Mutations in a nanobody designed against an AlpA family transcriptional regulator

Target, an AlpA family transcriptional regulator from Alphaproteobacteria: MPNHPFPRTGYVRLSSILAPAGPIPVSKSTWWQGVKDGRFPKPHKLGPRTTVWKAEDIRSLFESEDAGDV

Starting nanobody, numbered sequentially along its chain: EVQLQASGGGLVQAGGSLRLSCAASGSTFGIQSMAWYRQSPGKERELVAKSGILGPKYADSVKGRFTISNDAAKNTVDLQMNSLKPEDTAVYYCNARIRNFRVENSRLYDVWGQGTQVTVSS

Computed backbone of the complex, before any changes:
Amino acid sequence: MPNHPFPRTGYVRLSSILAPAGPIPVSKSTWWQGVKDGRFPKPHKLGPRTTVWKAEDIRSLFESEDAGDV
Amino acid sequence: EVQLQASGGGLVQAGGSLRLSCAASGSTFGIQSMAWYRQSPGKERELVAKSGILGPKYADSVKGRFTISNDAAKNTVDLQMNSLKPEDTAVYYCNARIRNFRVENSRLYDVWGQGTQVTVSS
């Protein structure tokens, strides 16, 4: 299924990460639990209302799922 | 470090069912996915089913017959195997794929459990 291209670099907000707008098909609560557990990348704050993630780290979640061994 | 313990294998008649279970213990932070692989004599280990962020994935040979499920609270992954065939006979291995984002420049790596034999008689 075609999606909007996910950026290869730069920063993205949660609304661009989670389905349906983004590639990661989990709920917000699952996402934040994963951040706490180290399963998902930690955010960066660019300002008091602006929480973002590095695009490269998000790509690693869905690109590396099929990555090779070791 | 993570340790995996697989259970539930055995001998079953063709058409029967088995349920495999794999429990993860130790430092289970960073588990990205858990999966079942199998290996028959003379063949390479192959993916059977994976439970990861993009939802479950199955080998074509088991679609509709096998169901993977996980319980994140217990760090377990189960494989319900229905309508078993002799070609499903193999050693089944549990796998966890790990990346801990608490660690700068973390790498993705695999942990493997001991195999559990599944034998399907005609």

All structures and binding effects here are computed predictions that only experiments could confirm.

1. F29L + F101L shrinks two aromatic residues of the binder. Phe29 in CDR1 grazes target Asp37, while Phe101 in CDR3 packs against target Gly38, Arg39, Phe40, Pro41, Asp57 and Leu61 and shares a backbone hydrogen bond with Gly38. Computed binding drops sharply, and no reliable pose emerges. Losing the well-packed ring at 101 is the likelier cause, though the mutations are not separated.

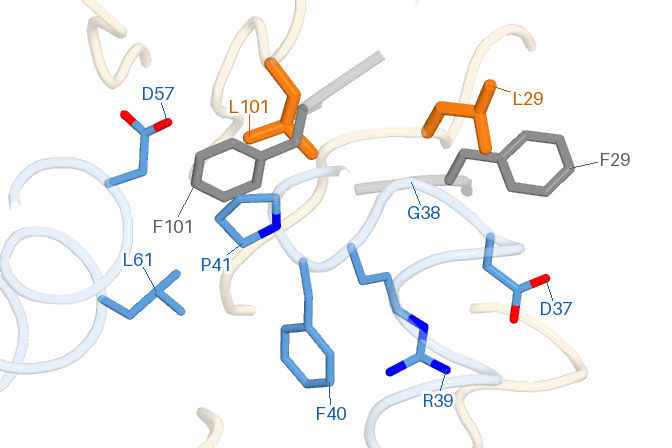
F101L and F29L near target Asp37 to Pro41, Asp57 and Leu61, with old side chains gray, new ones orange and target residues blue. In every panel, a dashed line is a polar contact in that particular model; some don't hold up in repeat predictions, and the text doesn't count them.

2. I53L + N100T alters CDR2 and CDR3. Binder Ile53 rests on target Ile24, Phe40 and Glu65, its backbone hydrogen-bonding to Glu65; Asn100 only brushes target Gly38. The variant is predicted to destabilize the complex greatly. Its placement is uncertain, and either change in branching could be responsible.

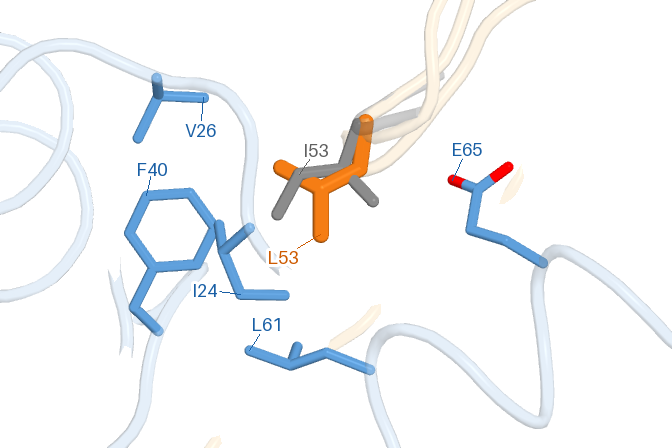
I53L among target Ile24, Val26, Phe40, Leu61 and Glu65.

3. R99N + F101Q replaces binder Arg99, which hydrogen-bonds to target Ser60, and the ring lying against target Gly38 to Pro41. Computed binding goes down, with no dependable binding mode. Asparagine may be too short to reach Ser60, and glutamine lacks a broad nonpolar face.

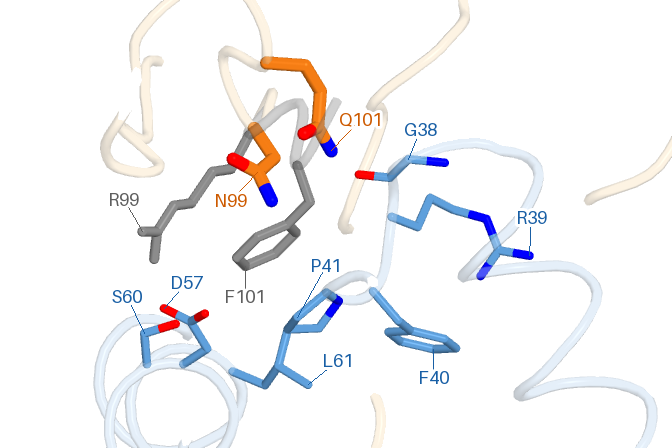
F101Q and R99N, laid onto the parent's pose, with target Gly38 to Pro41, Asp57, Ser60 and Leu61.

4. L108S changes a CDR3 leucine that just reaches target Ser64. Computed binding holds about level, and the parent sequence stays. Serine makes no lasting contact, suggesting that this peripheral position contributes little.

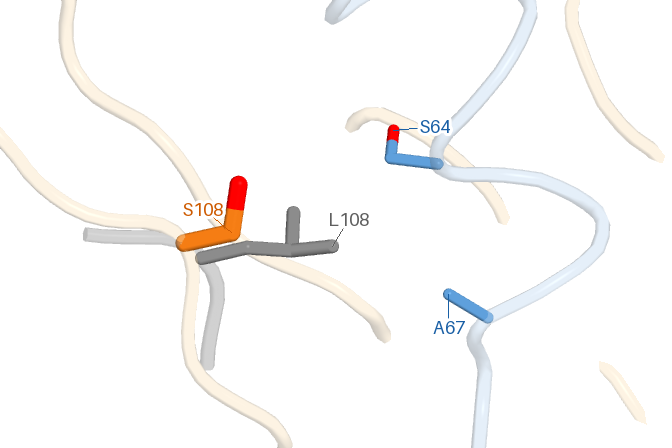
L108S near target Ser64 and Ala67.

5. R99S + D110M removes the arginine bonded to target Ser60 and a CDR3 aspartate close to the like-charged target Asp69. A large destabilization is predicted, and the binder finds no convincing position. Any relief of repulsion may be outweighed by losing the arginine, although Asp110 could also support the loop.

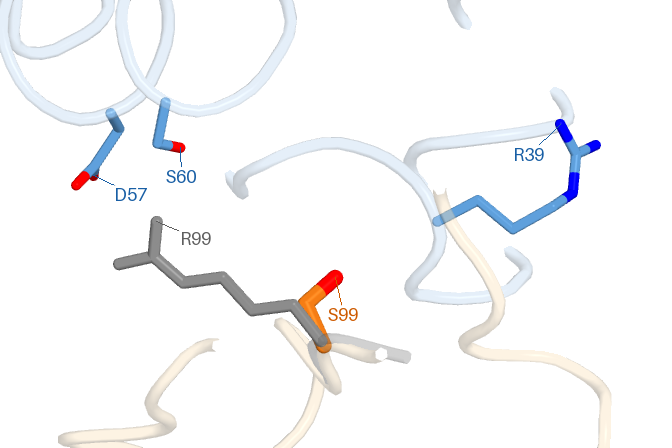
R99S with target Arg39, Asp57 and Ser60.

6. F101V alone swaps the ring spanning target Gly38 to Pro41, Asp57 and Leu61 for a small branched side chain. This is predicted to destabilize the complex and leaves the pose unresolved. Valine is nonpolar too, so the site probably asks for size and a flat surface as well.

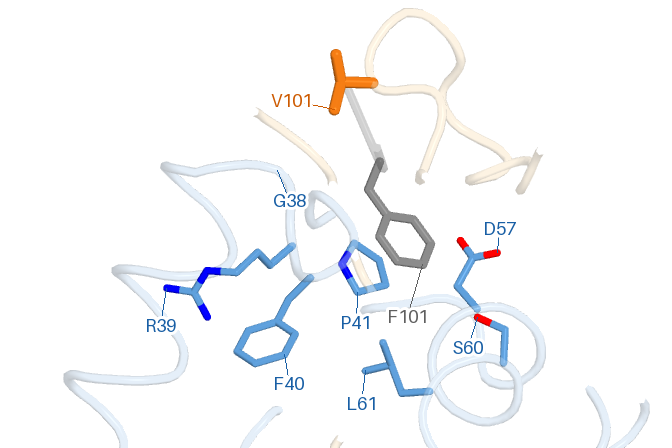
F101V facing target Gly38 to Pro41, Asp57, Ser60 and Leu61.

7. K50S shortens a CDR2 lysine that lies against target Glu65. The complex is predicted to be about as stable as before, and the mutation is not kept. Ser50 has no steady partner, so the lysine's contact appears dispensable.

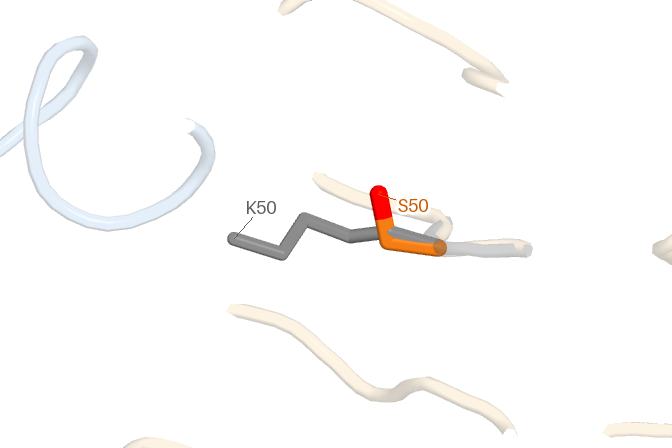
K50S, with the parent laid onto the new pose and no target residue near enough to draw.

8. G55Q adds a side chain to a CDR2 glycine that skims target Glu65. Computed binding is essentially unchanged, and the parent sequence stands. Gln55 makes no persistent contact, while binder Ile53 gains packing on target Pro25 and Leu61 without evident benefit.

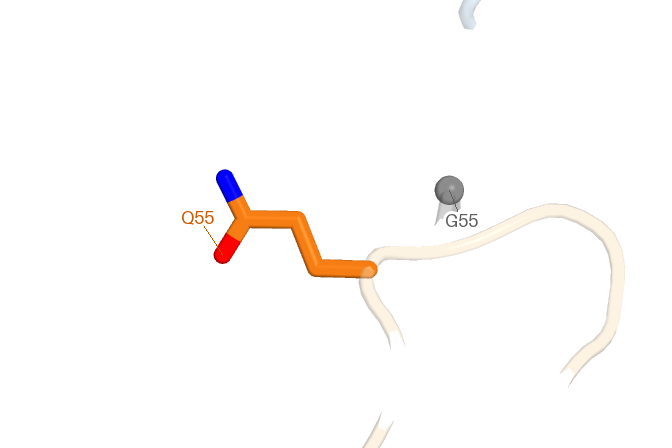
G55Q, with no target residue within drawing range.

9. I53D + R102Q replaces the isoleucine on target Ile24, Phe40 and Glu65, and a CDR3 arginine that packs on target Gly38 and hydrogen-bonds to the Lys36 backbone. The predicted effect is neutral, so neither mutation is retained. Asp53 forms a salt bridge with target Arg39 and still touches Phe40, and Gln102 bonds to the backbone of target Val35 and Lys36. New polar contacts plausibly offset lost packing.

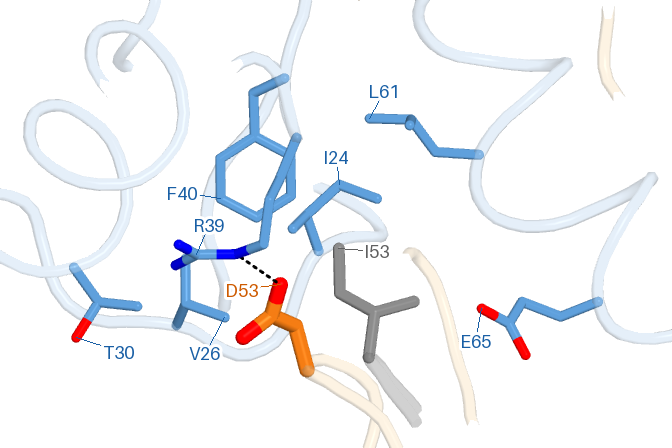
I53D with target Ile24, Val26, Thr30, Arg39, Phe40, Leu61 and Glu65.

10. N100T now appears alone, at the asparagine that brushes target Gly38. Computed binding falls steeply, with no trustworthy pose. This mutation could therefore account for the result of variant 2. So faint a contact does not explain the loss; threonine's β-branch may distort the loop between binder Arg99 and Phe101.

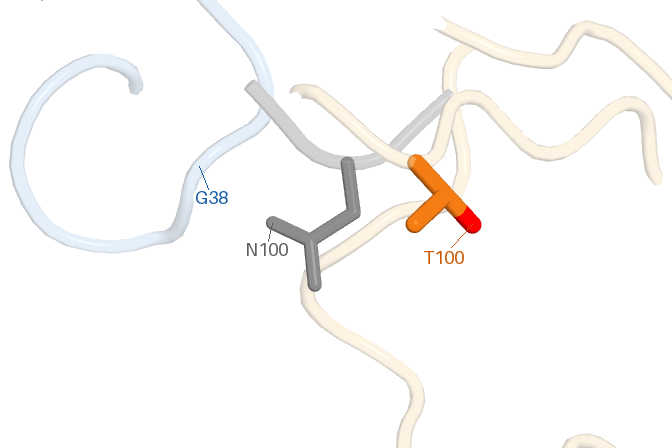
N100T, laid onto the parent's pose, beside target Gly38.

11. N100E puts a longer, acidic side chain at the same spot by target Gly38. The mutation is predicted to destabilize the complex, whose arrangement becomes uncertain. The extra length may suit the local loop geometry poorly.

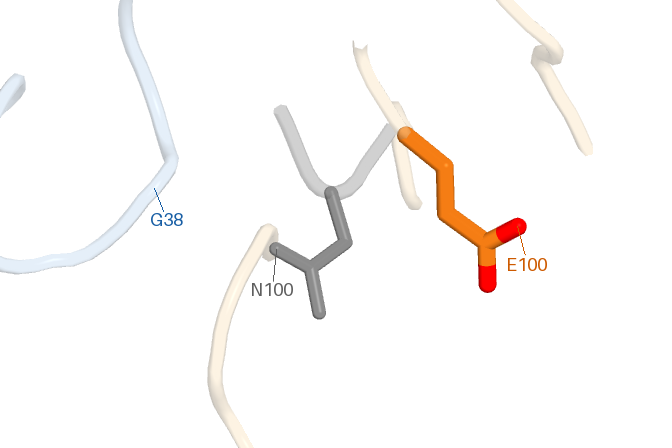
N100E next to target Gly38.

12. L54F + F101W enlarges two binder residues. Leu54 in CDR2 packs on target Pro25, Phe62 and Glu65, with a backbone hydrogen bond to Glu65, and Phe101 covers the patch around target Phe40 and Leu61. The pair is predicted to stabilize the complex and becomes the parent sequence. Trp101 keeps all the phenylalanine's contacts, and Phe54 packs on Pro25 and Phe62, although both 53 and 54 lose their backbone bonds to Glu65. Larger rings probably cover these surfaces more fully, but neither can be credited alone.

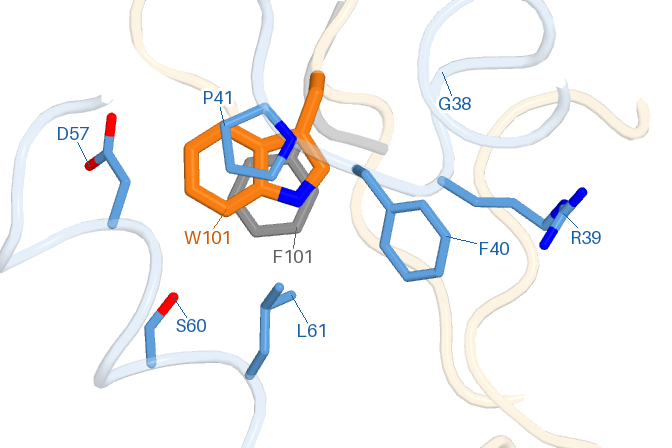
F101W against target Gly38 to Pro41, Asp57, Ser60 and Leu61.

13. N100H introduces a ring where the asparagine still grazes target Gly38. Computed binding goes down. His100 has no stable contact, and neighboring Trp101 trades its packing and backbone-to-backbone bond with Gly38 for a different hydrogen bond to that residue. Binder Arg99 gains a bond to the target Ser60 backbone, while Ile53 leaves target Val26. The bulkier residue seems to shift how CDR3 sits.

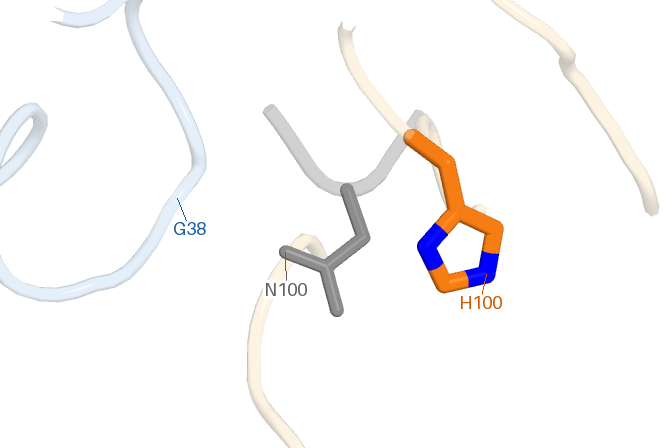
N100H alongside target Gly38.

14. G30Q replaces a CDR1 glycine whose backbone hydrogen-bonds to that of target Asp37 in the current parent. The variant is predicted to destabilize the complex. That bond disappears and binder Ile53 loses target Ile24 and Phe40, although Arg102 gains packing on Asp37. Glycine probably permits a close approach or backbone shape that a side chain hinders.

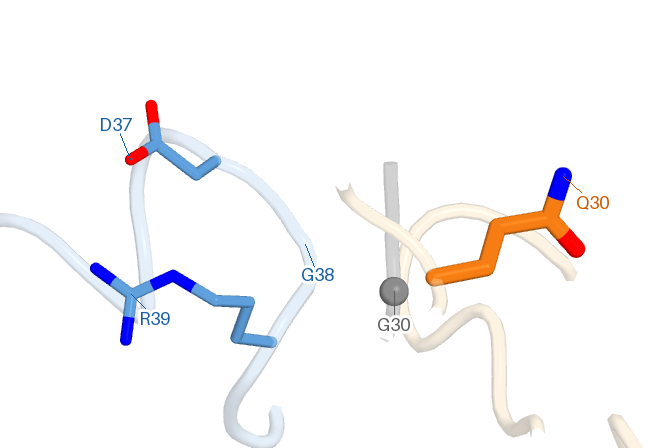
G30Q near target Asp37, Gly38 and Arg39.

15. G30S + R97H changes the same glycine, bonded to target Asp37, and a CDR3 arginine in slight contact with target Asp69. Computed binding declines. Ser30 loses the bond, His97 merely grazes target Ser64, and binder Phe29 and Ile53 lose packing. New polar contacts from binder Lys50, Lys57 and Arg102 apparently fail to compensate. The resemblance to G30Q points to the glycine, though R97H may contribute.

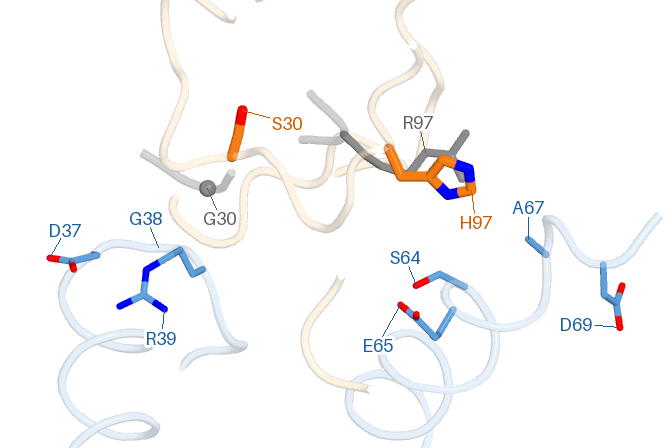
R97H and G30S with target Asp37 to Arg39, Ser64, Glu65, Ala67 and Asp69.

16. N100D exchanges the amide beside target Gly38 for a carboxylate of nearly the same shape. Computed binding goes up, and this variant becomes the parent sequence. Asp100 still only brushes Gly38, and binder Arg102 loses its bond to the target Lys36 backbone, so contacts do not explain the gain. Aspartate may preserve the loop's shape while adding a helpful charge, which longer glutamate cannot exploit.

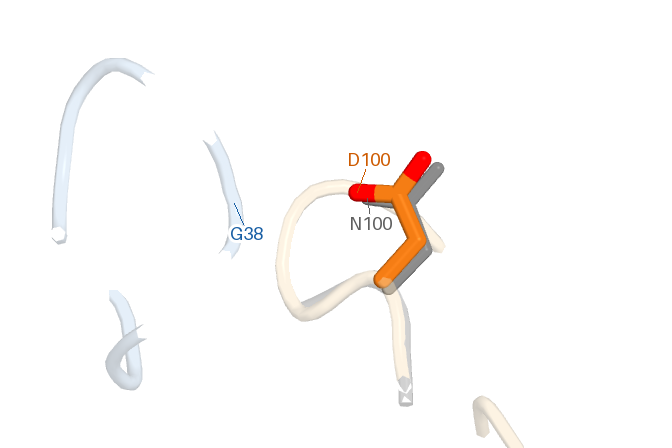
N100D adjacent to target Gly38.

17. K57H + R99M changes a CDR2 lysine with no steady target contact in this parent, and the arginine bonded to target Ser60. The pair is predicted to destabilize the complex strongly. His57 also lacks a partner, and Met99 just grazes target Gly38. Methionine cannot supply arginine's hydrogen bond or charge, which makes it the likelier cause.

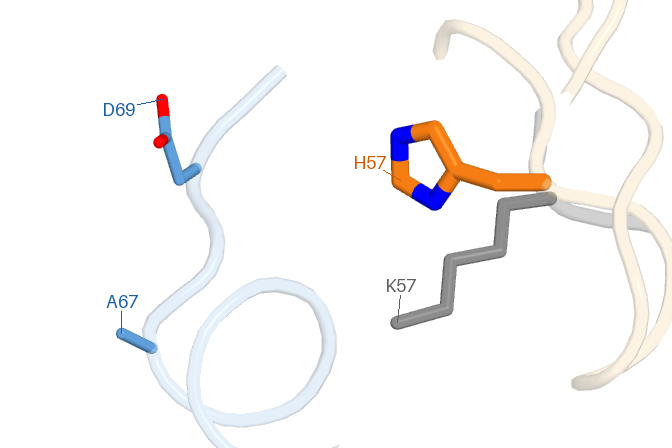
K57H near target Ala67 and Asp69.

The best design carries L54F + F101W + N100D. Its computed binding is far better than that of the starting nanobody, and its interface is predicted with moderate confidence.

Final sequence: EVQLQASGGGLVQAGGSLRLSCAASGSTFGIQSMAWYRQSPGKERELVAKSGIFGPKYADSVKGRFTISNDAAKNTVDLQMNSLKPEDTAVYYCNARIRDWRVENSRLYDVWGQGTQVTVSS

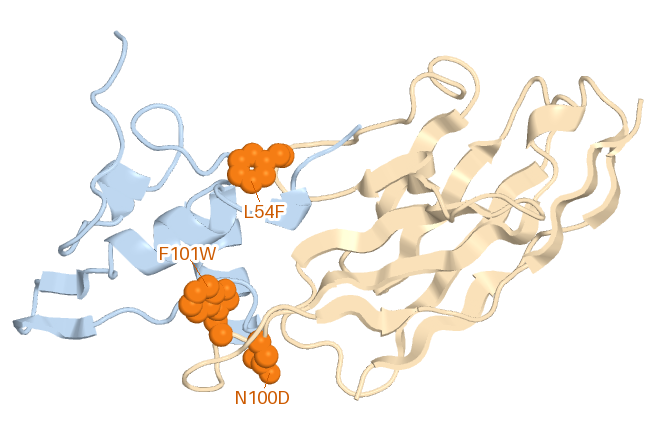
The final complex, with the target pale blue, the binder pale orange and side chains that differ from the start as orange spheres.

The predictions favor a large aromatic residue at binder position 101, lying across target Gly38 to Pro41, Asp57 and Leu61, with its backbone bonded to Gly38. Tryptophan there does best alongside Phe54, which covers target Pro25 and Phe62. Binder Ile53 adds packing on target Val26 and Phe40, though aspartate is tolerated there together with Gln102.

Around this core, the models favor Gly30 for its backbone bond to target Asp37, and Arg99 for its bond to target Ser60, although Arg99 is only ever replaced alongside another residue. Binder Gln32, never varied, bonds to the target Arg39 backbone. Position 100 prefers a short, planar polar group, with aspartate ahead of asparagine, despite hardly touching the target. The single mutations at 50, 55 and 108 make little difference. The predictions argue against smaller, nonaromatic residues at 101, a side chain at 30, giving up Arg99, and threonine, glutamate or histidine at 100.